# Shaping a minibinder for a PucR helix-turn-helix protein

We begin with a helical minibinder of 71 residues that has no reliably modelled position on its target, the PucR C-terminal helix-turn-helix domain-containing protein of Lactobacillus sp. CBA3605. Every structure here is predicted, and every binding outcome is computed from the modelled interface rather than measured.

Target sequence, possibly one domain of the protein: MERQLFDQDHKQAIGTISHSLLPQLATLHRHELTTLADDCLANTDNQQLIIALYQTQGNVRQAATHLFLHRNTLLYRIDKFERCSGFNLKSMDDLVYCYLLTLAQVTN

Starting binder: SDSEDKELLKELISAVAAIIEAKKQGKDEEEIEELVKEFEDLKKELEKSGKPEYQSLIESLEPIVDEPLNS

Backbone model:
Amino acid sequence: MERQLFDQDHKQAIGTISHSLLPQLATLHRHELTTLADDCLANTDNQQLIIALYQTQGNVRQAATHLFLHRNTLLYRIDKFERCSGFNLKSMDDLVYCYLLTLAQVTN
Amino acid sequence: SDSEDKELLKELISAVAAIIEAKKQGKDEEEIEELVKEFEDLKKELEKSGKPEYQSLIESLEPIVDEPLNS
């Protein structure tokens, strides 16, 4: 079976959980989630990258526009973040998790 | 290990999202039960670590899995 069908359903489900649940989890579990964030996720440039990718639903061109970067520069930063953190921000599962940890660190 | 735990946490959140979406789409009870079993398996693996921060997150997610969705 092609994984394309599961990926589309999974992406849609994650979009739903992100709008209603992630801010609540980040608020309720701020301390715990901040402890889970490593130095890569504590880096402000990486946090801005994650937020831009999340806000554009993983669209690299739009995220690059949000950050005033060329597309290739944004792809380089995604690769650098993966080498540091082990998370691939082009994967929606990885992006949502990294975004949750980012919300815990940057939201009051 | 910490990297294995991070993968399990990511998968746990994704499993909750899949359950919520399956209930909204009206998937049958057997299919939803399979997704819930995946959540329970991931929960058990995370609980082996004994870390209270994982247990706290699990406790916040369990009611969402058990809640009947009105949407």

## Round 1: K6W

What happens when tryptophan replaces a lysine in the binder's helix 1?

Prediction: K6W is expected to hurt binding. A flexible, positive side chain becomes a bulky aromatic one, but neither design docks reliably, so contacts cannot explain the result.

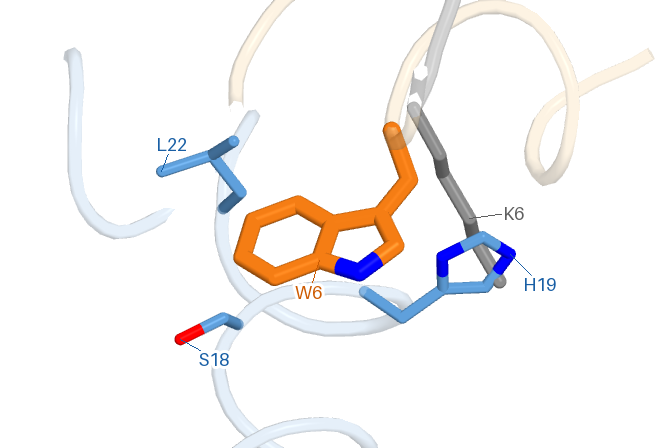
K6W near target S18, H19 and L22, with the old binder overlaid on the new pose (old side chain gray, new one orange, target residues blue). Only one of the repeated predictions is pictured each time, with dashes for its possible hydrogen bonds; only those that persist from model to model count as bonds in the text.

## Round 2: S56E

What does a negative charge do in helix 3?

Prediction: S56E is computed to be unfavorable. The binder's placement stays uncertain, leaving no identifiable partner for the glutamate.

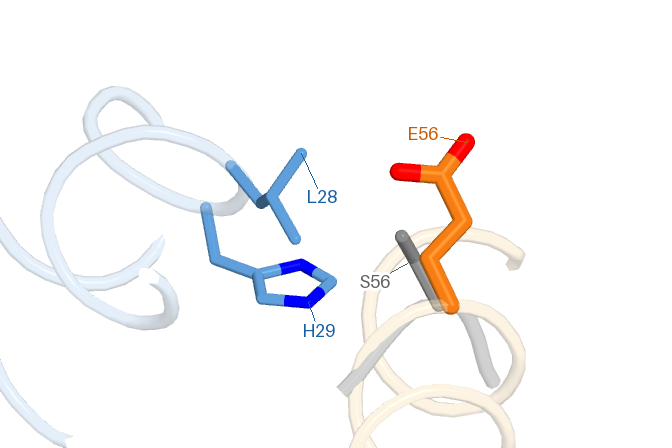
S56E near target L28 and H29, with the old binder overlaid on the new pose.

## Round 3: L57F

How does an aromatic ring fare one position along?

Prediction: L57F is predicted to impair binding. Phenylalanine is hydrophobic like leucine but larger; without a settled pose, the cause remains open. The starting design stays.

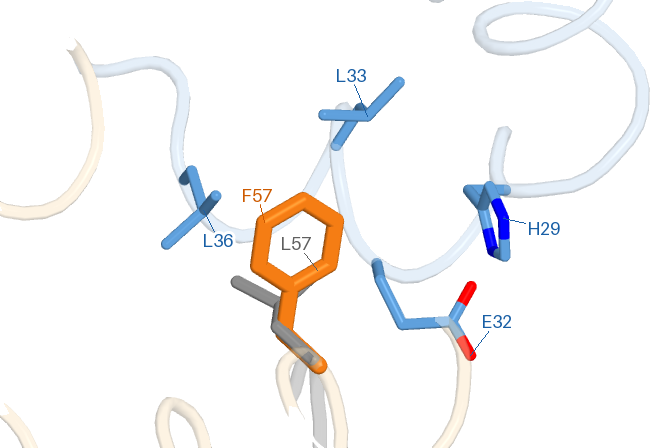
L57F near target H29, E32, L33 and L36, with the old binder overlaid on the new pose.

## Round 4: L9F+S56A+I64M

What if helices 1 and 3 change together?

Prediction: L9F+S56A+I64M is predicted to improve binding. The binder now takes a definite position. In helix 1, F9 nestles against target L36, Y97 and L100. In helix 3, A56 meets target E32 and M64 meets target L21.

The ring and the flexible methionine plausibly suit their hydrophobic partners, though no single replacement can take the credit. All three carry forward in the best design so far.

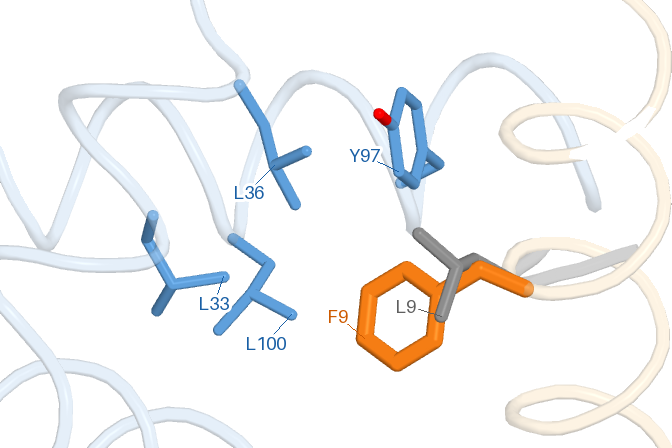
L9F with target L33, L36, Y97 and L100.

## Round 5: K10M+V16L+I20Q

How does helix 1 respond to changes in charge, size and polarity?

Prediction: With K10M+V16L+I20Q, predicted binding is reduced. Beforehand, K10 forms a salt bridge with target D94 and lies against D93 and Y97, V16 touches target L21, and I20 grazes target T16 and I17. Afterward the pose is uncertain. Methionine cannot keep the salt bridge, a likely cost, but the other replacements may contribute.

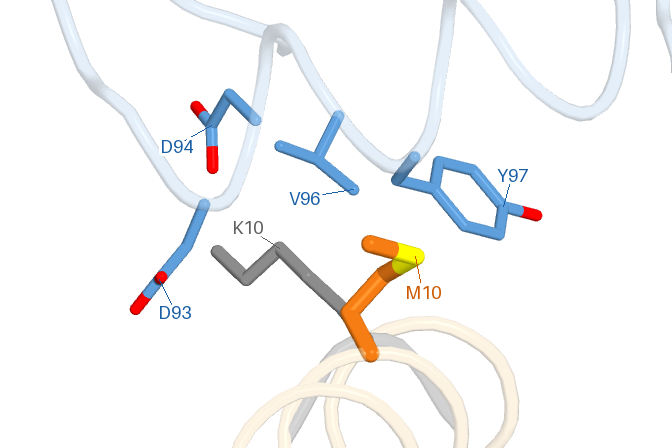
K10M with target D93, D94, V96 and Y97, the variant overlaid on the earlier pose.

## Round 6: S60F

What follows when a serine in helix 3 becomes phenylalanine?

Prediction: S60F is predicted to diminish binding. S60 rests against target H29 and hydrogen-bonds to it, whereas the variant has no dependable placement. The missing hydroxyl, the added bulk or both may be responsible.

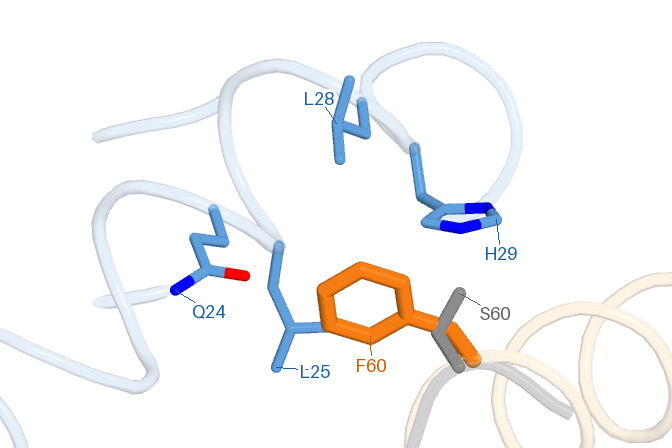
S60F with target Q24, L25, L28 and H29.

## Round 7: E21S+A56N+S60Q

What about three polar, uncharged replacements?

Prediction: E21S+A56N+S60Q is computed to be unfavorable. In the best design so far, E21 of helix 1 touches target A13, while A56 and S60 meet target E32 and H29. The variant no longer docks clearly. Glutamine may be too long to reproduce serine's hydrogen bond, but its effect is not isolated.

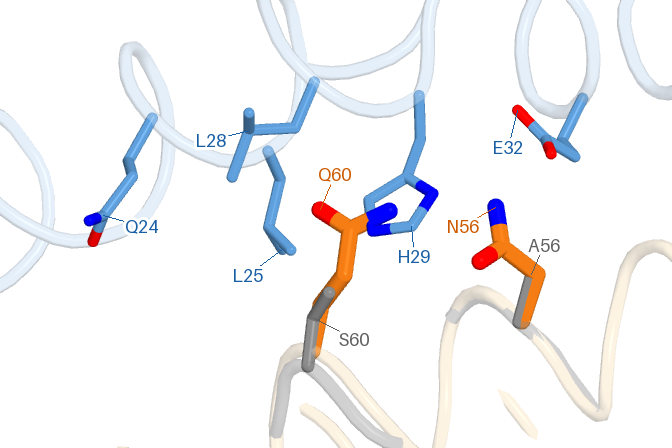
S60Q and A56N with target Q24, L25, L28, H29 and E32, the variant overlaid on the earlier pose.

## Round 8: F9Y+A17V+S60A

Suppose one position gains a hydroxyl, another loses one, and an alanine grows?

Prediction: F9Y+A17V+S60A is expected to hurt binding greatly. The pose that holds F9 in its hydrophobic patch, A17 against target I17 and S60 against target H29 becomes uncertain. A buried tyrosine hydroxyl, crowding by valine and the lost serine hydrogen bond are all possible causes.

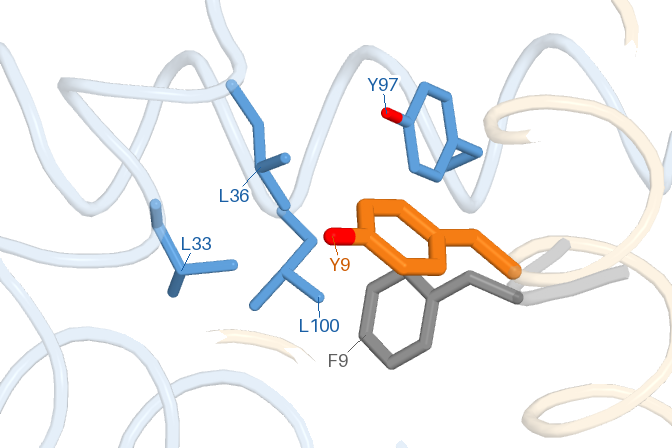
F9Y with target L33, L36, Y97 and L100, the variant overlaid on the earlier pose.

## Round 9: E21S

What does E21S do alone?

Prediction: E21S is predicted to impair binding sharply. Glutamate touches target A13, and with serine the binder loses its defined position. That modest contact hardly explains so large an effect, or why the combination in round 7 suffers less.

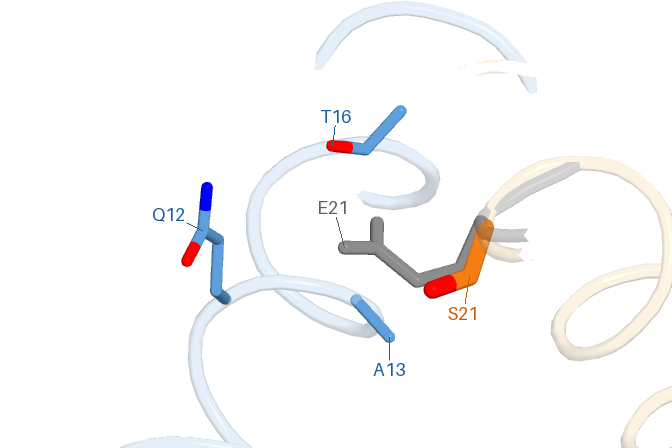
E21S with target Q12, A13 and T16, the variant overlaid on the earlier pose.

## Round 10: F9Y+V16F+A56T

How does the interface take three larger side chains?

Prediction: F9Y+V16F+A56T is computed to be strongly unfavorable. Before the change, F9 meets target L36, Y97 and L100, V16 meets target L21, and A56 meets target E32. After it, no pose is trustworthy. Crowding is a reasonable guess. Both F9Y variants fare badly, but neither tests tyrosine alone.

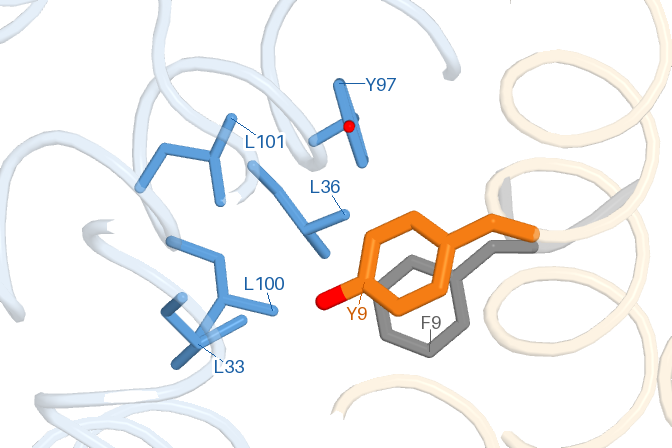
F9Y with target L33, L36, Y97, L100 and L101, the variant overlaid on the earlier pose.

## Round 11: A17G

What if helix 1 gives up a methyl group?

Prediction: With A17G, predicted binding is essentially unchanged. Alanine rests on target I17, while glycine only brushes target A13 and I17, suggesting that the methyl contributes little. The round 4 design remains the best design so far.

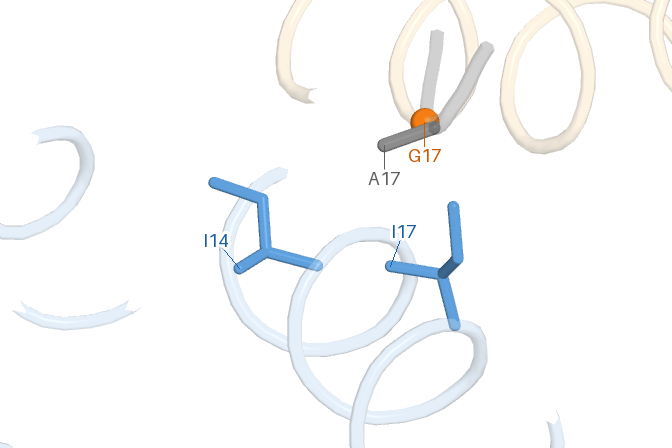
A17G with target I14 and I17.

## Round 12: L57I

What comes of swapping leucine for its isomer in helix 3?

Prediction: L57I is expected to help binding. Isoleucine keeps leucine's contacts with target H29 and L33 and adds E32. Elsewhere, binder F9 gains target L33, binder I13 gains target L100, and binder E53 gains target T35.

Branching nearer the backbone may let both helices seat more snugly. Given L57F's result on the starting design, shape seems to matter more than bulk. L57I carries forward.

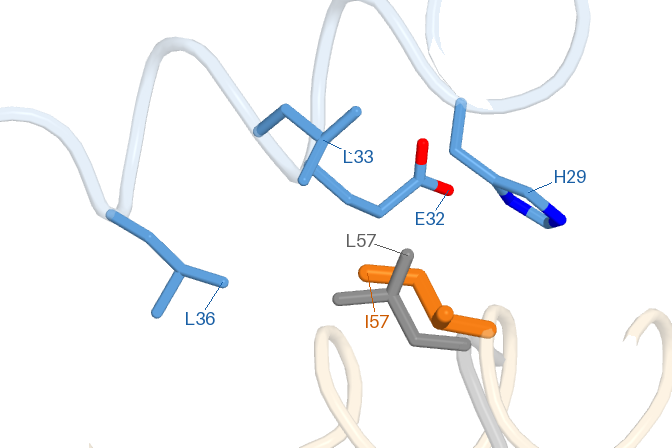
L57I with target H29, E32, L33 and L36.

## Round 13: F9L+A17G+E34K

What if two helix 1 residues shrink while a helix 2 charge reverses?

Prediction: F9L+A17G+E34K is predicted to diminish binding. F9 reaches target L33, Y97 and L100, but leucine keeps only Y97. G17 loses target I17, and position 34 has no lasting contact either way. Binder E53 parts from target T35 and L36, and A56 from target E32, although K6 gains a hydrogen bond to the backbone of target L36.

Since A17G alone is neutral in round 11, losing the ring is the likeliest cause, though unproven.

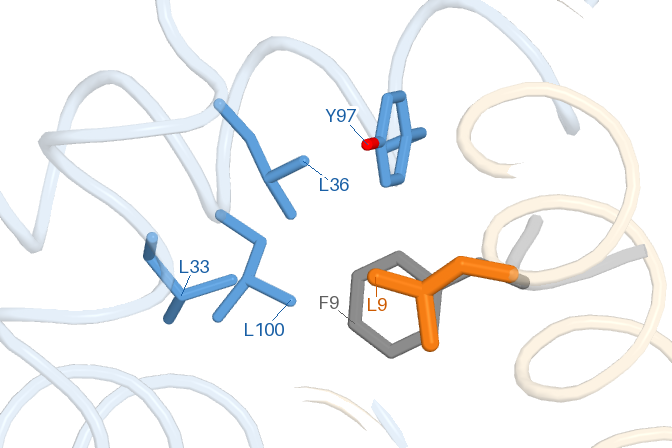
F9L with target L33, L36, Y97 and L100.

## Round 14: S60F

How does S60F fare with I57 in place?

Prediction: With S60F, predicted binding is greatly reduced. The hydrogen bond to target H29 again disappears, along with any reliable pose. This site appears to prefer a small polar side chain.

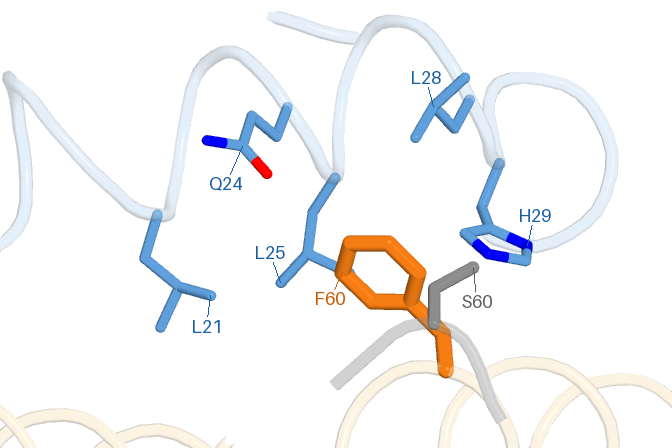
S60F with target L21, Q24, L25, L28 and H29.

## Round 15: S14I

What follows when a serine in helix 1 becomes isoleucine?

Prediction: S14I is predicted to boost binding greatly. Serine hydrogen-bonds to target D93; isoleucine gives up that bond and presses against target D93 and V96. Water competes for exposed hydrogen bonds, so covering the nonpolar valine may be worth more. S14I joins the best design so far.

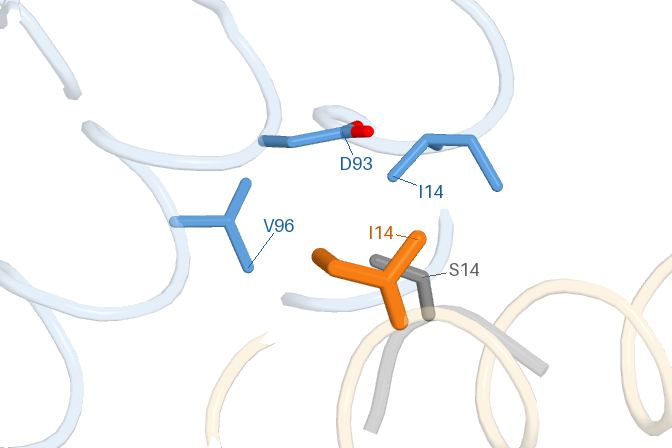
S14I with the target's I14, D93 and V96.

## Round 16: E21S

What does E21S do in this updated binder?

Prediction: E21S is computed to be strongly unfavorable. Glutamate now lies against target I17, whereas serine touches target A13, and binder K10 loses target F87. The longer side chain may help position helix 1, which would also fit round 9.

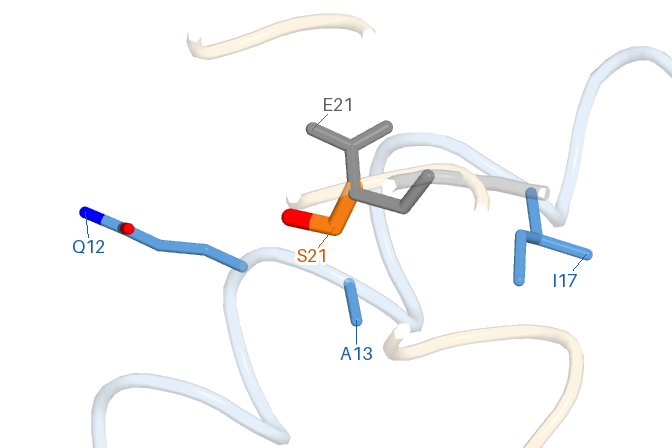
E21S with target Q12, A13 and I17.

## Round 17: Y54S

What happens when serine replaces a tyrosine in helix 3?

Prediction: Y54S is expected to hurt binding severely. Tyrosine leans on target L36, while serine makes no persistent contact. The ring probably covers a hydrophobic surface that serine cannot reach.

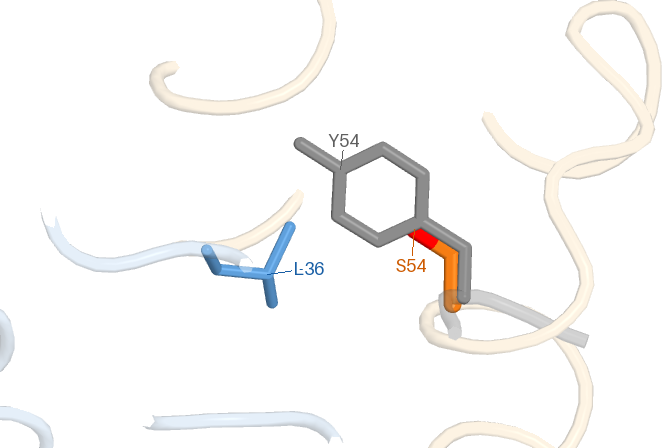
Y54S with target L36.

## Round 18: S3F

How does phenylalanine fare near the start of helix 1?

Prediction: S3F leaves predicted binding about the same. Serine has no stable partner, while phenylalanine touches target G86 and F87. Binder K10 also gains target D93, and E21 gains target A13. The contacts do not explain the lack of benefit, and S3F is not kept.

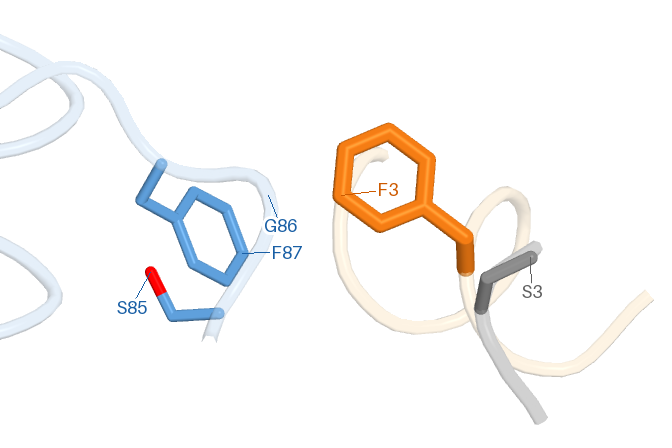
S3F with target S85, G86 and F87.

## The resulting design: L9F+S14I+S56A+L57I+I64M

The best design overall comes from round 15. Its interface is confidently modelled, and its predicted binding is far better than that of the starting design.

Final binder: SDSEDKELFKELIIAVAAIIEAKKQGKDEEEIEELVKEFEDLKKELEKSGKPEYQAIIESLEPMVDEPLNS

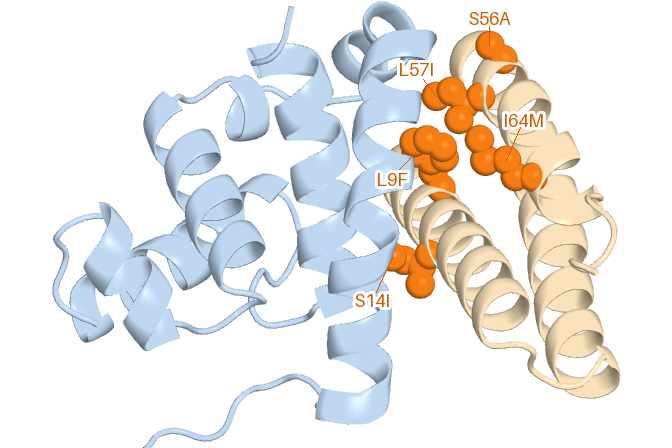
The final complex, with the target pale blue, the binder pale orange and side chains that differ from the start as orange spheres.

## What does this target want from a binder?

The predictions favor two helices covering a leucine-rich surface. On binder helix 1, they favor phenylalanine at 9 against target L33, L36 and Y97, and isoleucine at 14 against target V96. Aliphatic I13 covers target L100, while V16 and I20 meet target L21. On helix 3, they favor aromatic Y54 over target L36 and branched I57 against target H29, E32 and L33. Hydrophobic L61 and M64 cover target L25 and L21, with small A56 beside target E32.

Polar residues complete the modelled interface. Binder K6 and K10 form salt bridges with target D38 and D94, and S60 hydrogen-bonds to target H29. The long E21 side chain rests on target I17, and E53 lies along target E32, T35 and L36.

The predictions disfavor shortening binder E21 or Y54 to serine and placing phenylalanine at 60. In the starting design, they also disfavor tryptophan at 6, glutamate at 56 and phenylalanine at 57. Replacing F9 or K10, or enlarging V16, looks costly too, though that evidence comes only from combined replacements.